The starting design was a 74-residue minibinder that lay with its second and third helices against a largely helical face of its target. That target was a NIF system FeS cluster assembly NifU N-terminal domain-containing protein from the Microgenomates group, possibly just one domain of it.

Target: MSDLYQAVLLDELKHPQHKQSLPDPDSVARAVNVSCGDDLTVYLKFSSDQTILDIGWQGNGCAIAQVTMSLLSAHIQGKRVKDVMALTQSDLENLIGIKQISLGRVKCLMLGLEAVQRAIQKTKK

Starting binder: ENIFIRIVRALARLLPDYPEAQFILRLLRRAARSIEKFSRRGSGGARDAVNYIPRFFRLLNILLAHVERQRAQQ

Computed backbone of the complex, before any changes:
Amino acid sequence: MSDLYQAVLLDELKHPQHKQSLPDPDSVARAVNVSCGDDLTVYLKFSSDQTILDIGWQGNGCAIAQVTMSLLSAHIQGKRVKDVMALTQSDLENLIGIKQISLGRVKCLMLGLEAVQRAIQKTKK
Amino acid sequence: ENIFIRIVRALARLLPDYPEAQFILRLLRRAARSIEKFSRRGSGGARDAVNYIPRFFRLLNILLAHVERQRAQQ
Repeated sequence: MSDLYQAVLLDELKHPQHKQSLPDPDSVARAVNVSCGDDLTVYLKFSSDQTILDIGWQGNGCAIAQVTMSLLSAHIQGKRVKDVMALTQSDLENLIGIKQISLGRVKCLMLGLEAVQRAIQKTKK
Repeated sequence: ENIFIRIVRALARLLPDYPEAQFILRLLRRAARSIEKFSRRGSGGARDAVNYIPRFFRLLNILLAHVERQRAQQ
């Protein structure tokens, strides 16, 4: 892992995007990674046209989980719900600049997306 | 037109073959586009753009420090 990539990751950890609750969320969901003990809570607000108007998140996790959640939160703001539901592991790998994540870190990578997708699914009832 | 997008475009011309630089250039580009997008939304959008401006310069400084170190090794 290069000095450049490491510096970028550390900056994201120090200055996470959207790491806060929302005052009146439309949906709240939590995802836990039992393997790492990671725990993320996601807050979503939706627009009338089924886009993500606002996002917040809180919690703890390994560096990959927190960096991914931070970059993901900025990425999905303003996106259509259906496009967010279609995001894959490959999309998240591209988002954080990793070509091949180790099997042991896949759950860390995917945790934030799992929480986001749970929050979206809660509103489909 | 956006000065931040112009800066990214210039950097991309200077650093095209650098895989790690391509990642940080994507992050810089996203920040620049976010600044532009939220600046167009009026006063509320301007507040959001202010949050992306410091991020842009932090990433830029990281990239420039890296480039300086690479050139010092030559």

All structures and binding effects described here were computed, and none was measured.

On binder helix 2, E20, F23 and I24 covered a mostly nonpolar patch around target L4, Y5, V8 and I96. On helix 3, R55 and R58 formed salt bridges with target E12 and D11, while I62 and H66 rested against target A7 and L4, respectively. Each variant carried one or more swaps in the binder, made on the running best and compared with it.

The first variant was E20K/F23M/I24V/Y52I. E20 had touched target S2 and L4, F23 target Y5, V8, I96 and G97, and I24 target L4 and V8, while Y52 had only brushed target Q17, H18, A74 and Q77. Predicted binding was weaker. M23 kept only target Y5, V24 kept only target L4, and K20 and I52 made no firm contact. The slimmer side chains probably covered the nonpolar patch less well, though no single swap could be blamed.

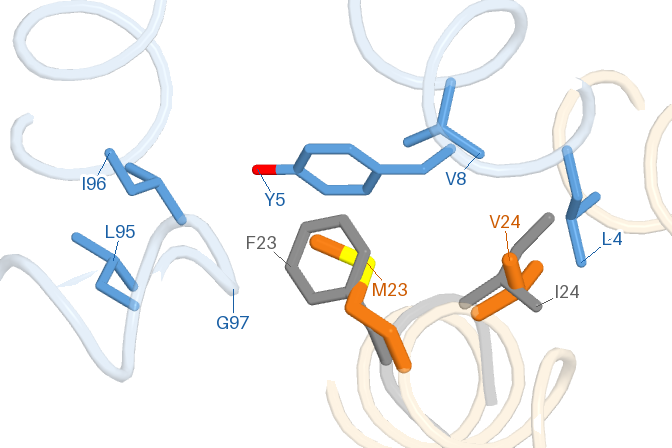
F23M and I24V near target L4, Y5, V8 and I96, with old side chains gray, new ones orange and target residues blue. Here and below, any dashes link polar atoms that lie close in one sampled model; some don't hold up in repeat predictions, and the text doesn't count them.

L59I changed a helix 3 leucine that had lightly touched target V8 and D11. The variant scored level with the starting design and was set aside. I59 had no lasting contact. Elsewhere, binder R30 gained a hydrogen bond to the backbone of target L95 and F23 lost target V8, shifts that may have offset each other.

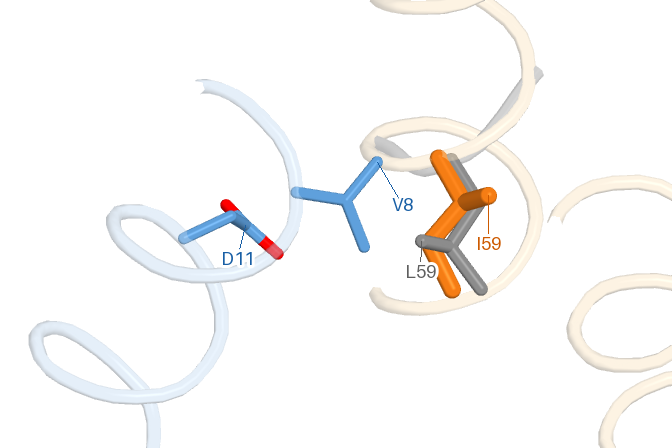
L59I beside target V8 and D11.

R26K replaced a helix 2 arginine that had hydrogen-bonded to the backbone of target N94. The swap was computed to be favorable, and this variant became the running best. K26 made no stable contact, but binder R30 now bonded to the backbone of target L95. That may be a better anchor, yet the same bond had appeared with L59I without benefit, so the contacts did not fully explain the gain.

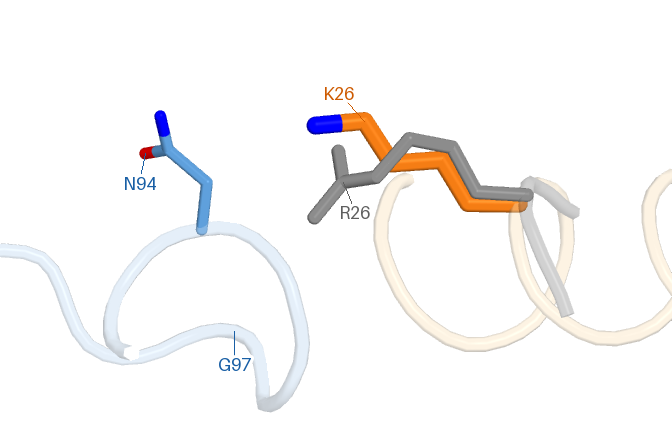
R26K near target N94 and G97.

I62M altered a helix 3 residue that had rested on target A7 and D11. The modelled interface deteriorated. M62 nevertheless kept both neighbors and added target V8, while binder Y52 and R55 gained hydrogen bonds to target Q17 and the H15 backbone. The contacts did not account for the result, although ordering a flexible methionine may have carried a cost.

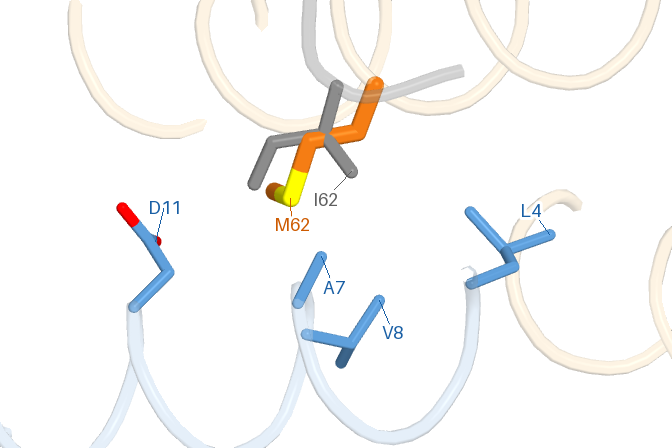
I62M among target L4, A7, V8 and D11.

F38Y added a hydroxyl to a helix 2 ring that had grazed target Q77. Predicted binding was essentially unchanged, and the running best stood. Y38 also only grazed that glutamine, suggesting that the hydroxyl had found no partner in this setting.

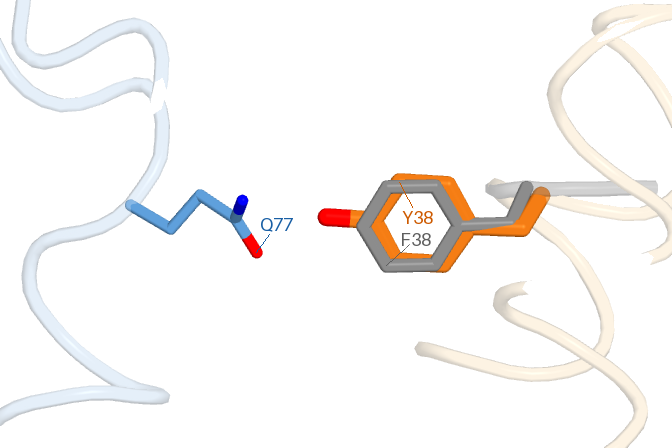
F38Y beside target Q77.

In A21V/I24L/L27Y/R55Q, A21 had been in faint contact with target L4, and L27 with target V8 and L71. I24 had packed against target L4 and V8, and R55 had paired with target E12 while leaning on Q17. The variant scored far below the running best, and no reliable bound arrangement emerged. Neutral glutamine cannot form a salt bridge, and a tyrosine at 27 may have crowded the nonpolar surface, but these effects could not be separated.

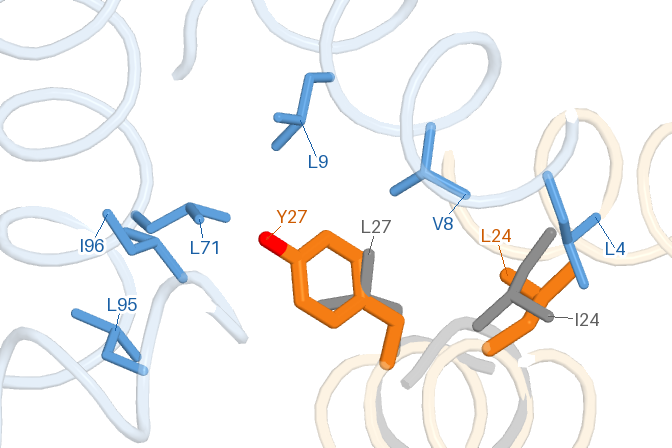
L27Y and I24L near target L4, V8, L71 and L95.

S34K/F38Y/I62L/H66F changed both contact helices. S34 had had no regular partner, F38 had skimmed target Q77, I62 had met target A7 and D11, and H66 had lain on target L4. The combination was expected to enhance affinity, and all four swaps joined R26K in the running best. K34 lay against target A74 and bonded to its backbone, Y38 bonded to target Q77, and the unchanged Y52 bonded to target Q17. L62 covered target A7 and V8, and F66 stayed on target L4.

Plausibly, leucine and phenylalanine suited the nonpolar patch while the new hydrogen bonds secured another part of the site. The credit belonged to the group, since F38Y alone had been neutral and the other swaps were not isolated.

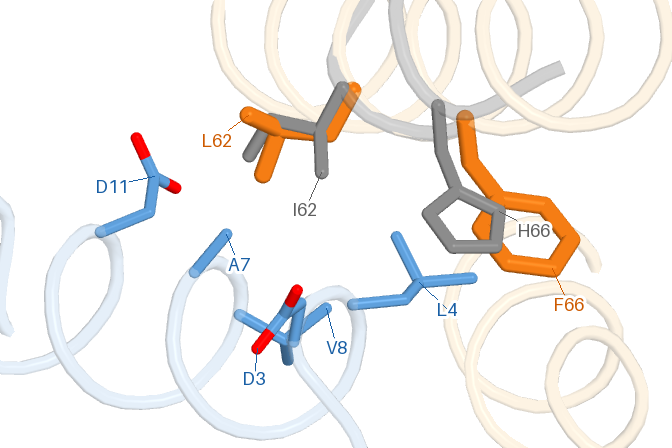
I62L and H66F near target L4, A7, V8 and D11.

K37R exchanged a helix 2 lysine at the fringe of target Q77 and G78. The swap was computed to be neutral and was not kept. R37 remained just as loosely engaged, so the form of the positive charge seemed unimportant there.

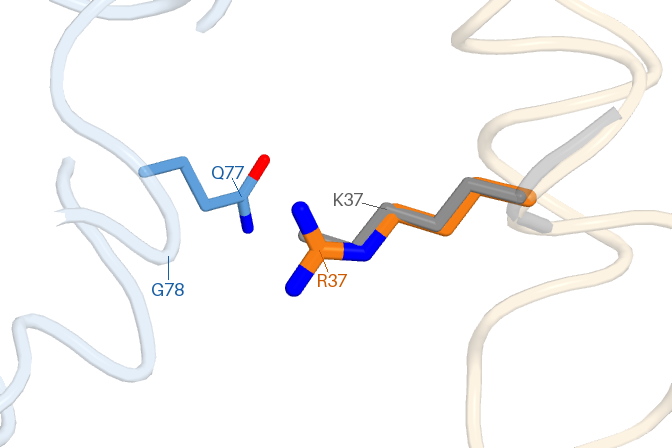
K37R near target Q77 and G78.

R58K replaced the helix 3 arginine that had lain against target D11 and H15 and formed a salt bridge with D11. Predicted binding was far weaker, and the binder could no longer be placed with confidence. Because lysine is also positive, charge alone was apparently insufficient. Arginine's longer reach and flat guanidinium group probably let it engage the carboxylate and the histidine together.

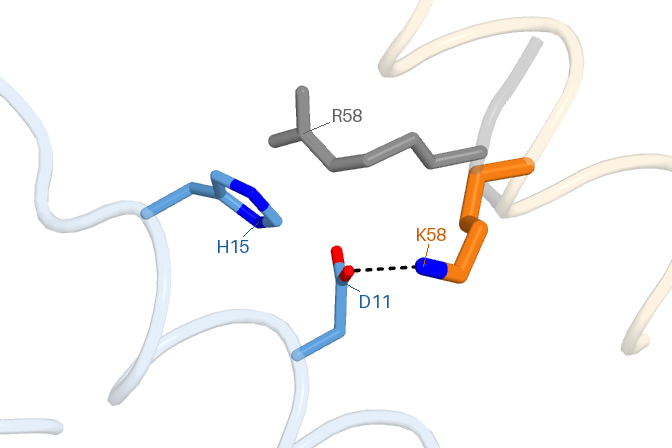
R58K beside target D11 and H15.

F57M changed the neighboring binder residue, which had made no persistent contact with the target. The variant scored about the same and was dropped. M57 was equally uninvolved, probably because adjacent residues on a helix point in different directions.

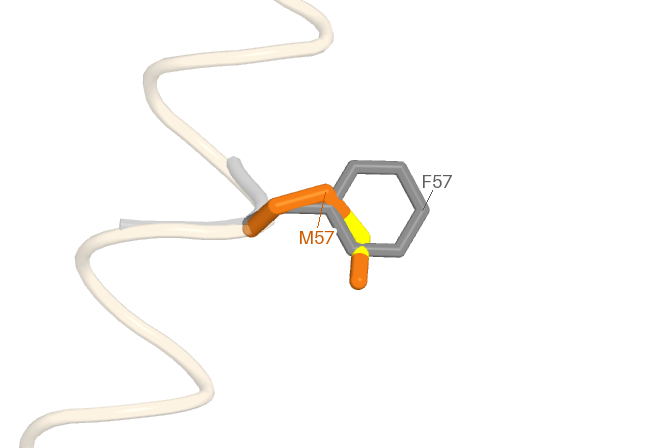
F57M, with no target residue close enough to be drawn.

Next came F23Y/R30S/A46I/L63I. In the running best, F23 had touched target Y5, V8 and L95 through G97, and R30 had lain along target L95 and bonded to its backbone. Loop residue A46 had had no fixed partner, and L63 had just reached target L4. The set was computed to be unfavorable. Y23 bonded to the backbone of target L95 and I96 but lost V8, S30 let go of target L95, and Y52 lost its bond to target Q17. I46 and I63 stayed marginal. The new hydrogen bonds may not have repaid the lost contacts, though the swaps were only judged together.

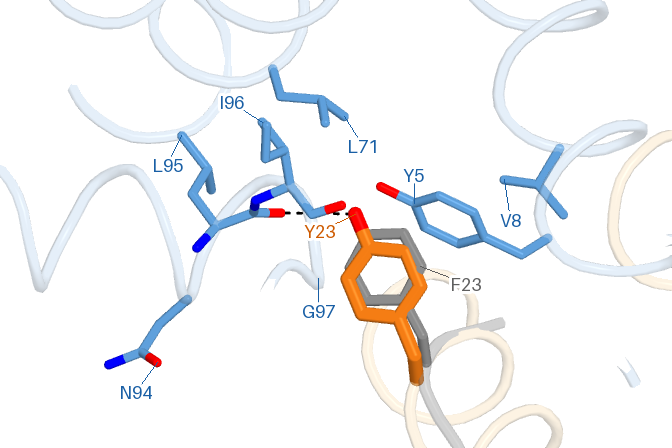
F23Y among target Y5, V8, L95, I96 and G97.

E68A removed a helix 3 charge that had had no steady partner on the target. The modelled interface neither improved nor deteriorated, and E68 was retained. A68 also stayed out of contact, as would be expected for a position outside the binding face.

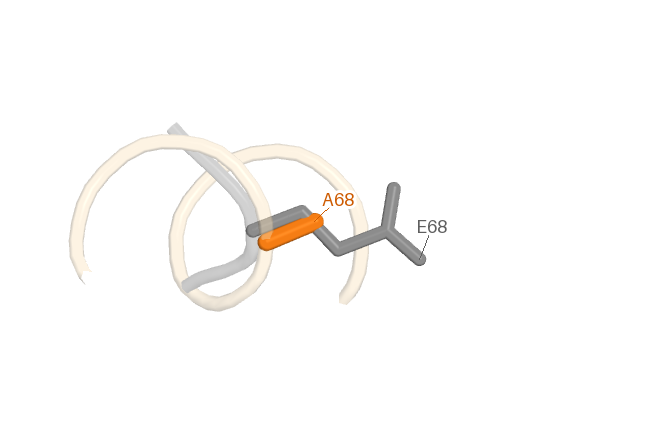
E68A, with no target residue near enough to show.

R30E reversed the charge of the residue that had held target L95 through packing and a backbone hydrogen bond. Predicted binding held about steady, so the running best kept R30. E30 made no lasting contact and F23 lost target L95, but binder K26 picked up a bond to the backbone of target N94. Binder positions 26 and 30 may therefore offer alternative ways to hold this stretch of backbone.

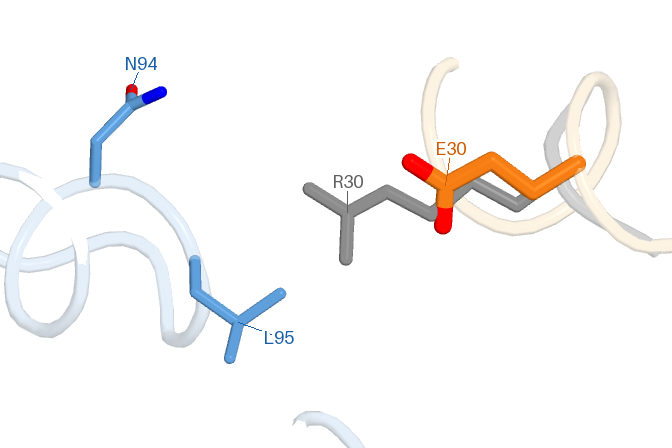
R30E near target N94 and L95.

A21S/I24F/R47H/R58Y spanned both contact helices and the loop between them. A21 had brushed target L4, I24 had covered target L4 and V8, R47 had packed against and bonded to target H18, and R58 had engaged target D11 and H15. These swaps were expected to reduce affinity greatly, and they left no trustworthy model of the complex. Given R58K, losing that arginine was a likely cause, and the bulk of F24 may have added to it.

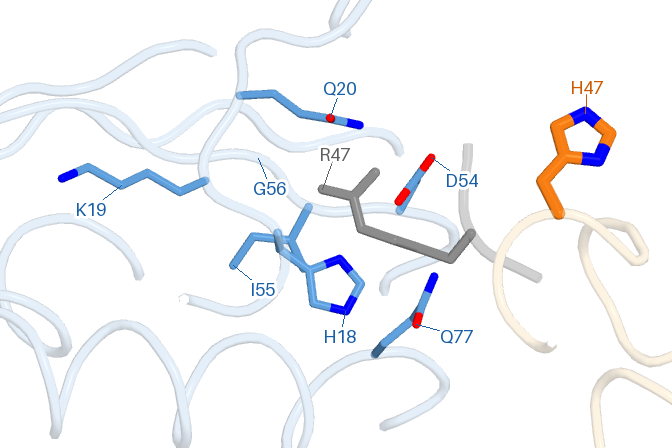
R47H near target H18, Q20, D54 and Q77, with the variant laid onto the earlier design's pose.

R55K/R58Y/L59D/L62M lay entirely on helix 3. R55 and R58 had paired with target E12 and D11, L59 had grazed target D11, and L62 had sat on target A7 and V8. The variant scored far below the running best, with its position on the target uncertain. Removing R58 could again have been enough, and an aspartate at 59 would probably also repel target D11.

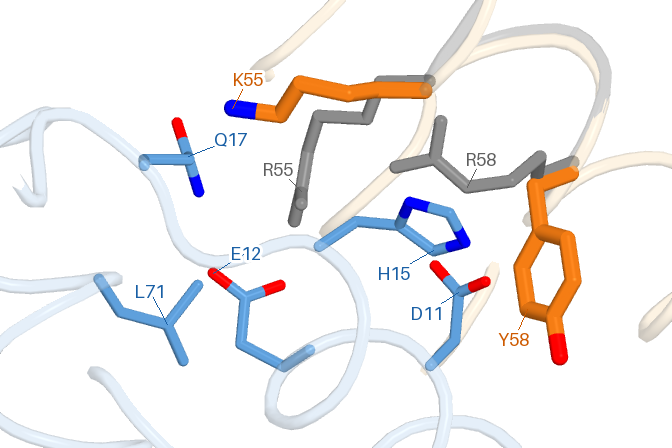
R55K and R58Y near target D11, E12, H15 and Q17, with the variant superimposed on the earlier design's pose.

R47G removed the loop side chain that had rested on target H18 and hydrogen-bonded to it. Expected affinity hardly moved, and the swap was not carried forward. G47 had only glancing contact with target H18 and Q77. The arginine's bond was apparently worth little, perhaps because water could readily replace it.

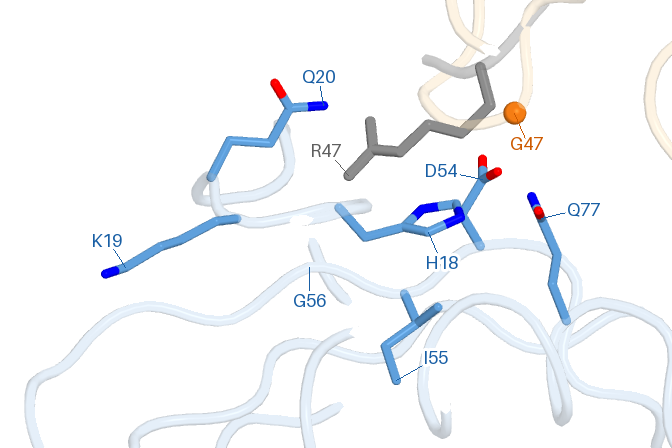
R47G near target H18, Q20, D54 and Q77.

In F23H/Y38R/L59R/L62M, F23 had spanned the patch from target Y5 and V8 across to G97, and Y38 had bonded to target Q77. L59 had lightly met target D11, and L62 had covered target A7 and V8. The modelled interface deteriorated sharply, leaving no dependable pose from which to read contacts. A smaller, polar histidine probably suited the patch poorly, and methionine at 62 had already been unfavorable in place of isoleucine, but either new arginine could also have contributed.

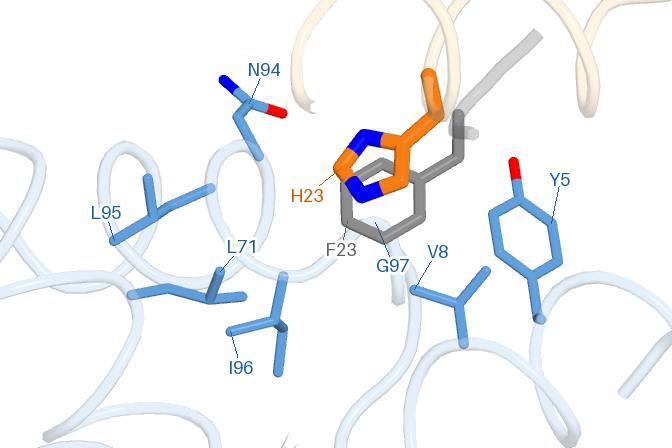
F23H among target Y5, V8, L95, I96 and G97.

A21R put a long, charged side chain on helix 2 where alanine had only just reached target L4. Predicted binding was weaker. R21 found no stable partner and F23 lost target L95, although binder L59 gained target V8. The larger residue may have nudged helix 2 out of its preferred seating.

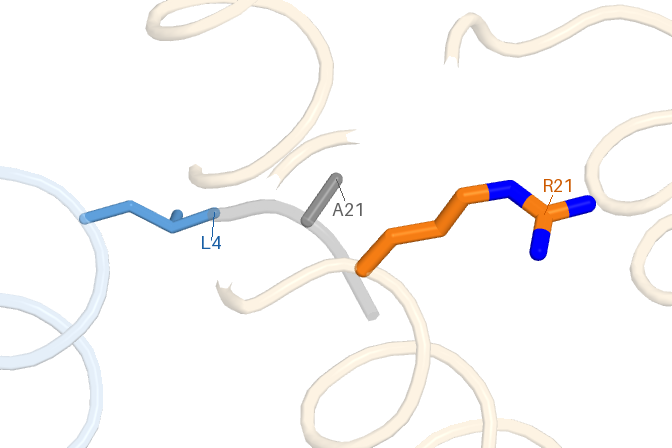
A21R beside target L4.

The best design overall was therefore R26K/S34K/F38Y/I62L/H66F, which scored far above the starting design and had a confidently predicted interface.

Final binder: ENIFIRIVRALARLLPDYPEAQFILKLLRRAARKIEKYSRRGSGGARDAVNYIPRFFRLLNLLLAFVERQRAQQ

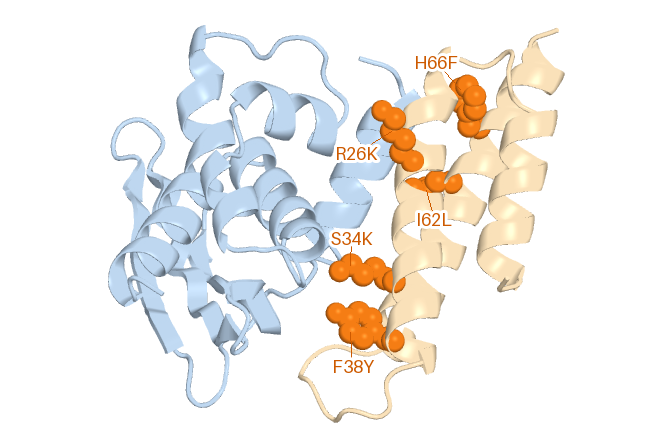
The whole final complex, with the target pale blue, the binder pale orange and the side chains that differ from the start as orange spheres.

For this target, the predictions favored a binder that combined nonpolar packing with well-placed positive charge. The clearest requirement was arginine at binder position 58, against target D11 and H15, where even lysine was a poor substitute. R55 supplied the neighboring salt bridge to target E12. The patch around target L4, Y5, A7, V8 and I96 was best covered by nonpolar rings at binder positions 23 and 66 and branched aliphatic side chains at 24 and 62. Hydrogen bonds from binder K34, Y38 and Y52 to the target's A74 backbone, Q77, and Q17 and H18 completed the favored arrangement, though support for most of these positions came from combined swaps.

The predictions also preferred lysine to arginine at binder position 26, and tolerated the single swaps tried at 30, 37, 47, 57, 59 and 68. They argued against replacing R58, placing methionine at 62 or putting arginine at 21 and, less directly, against a smaller or more polar side chain at 23, a reshaped one at 24 or a charge at 59.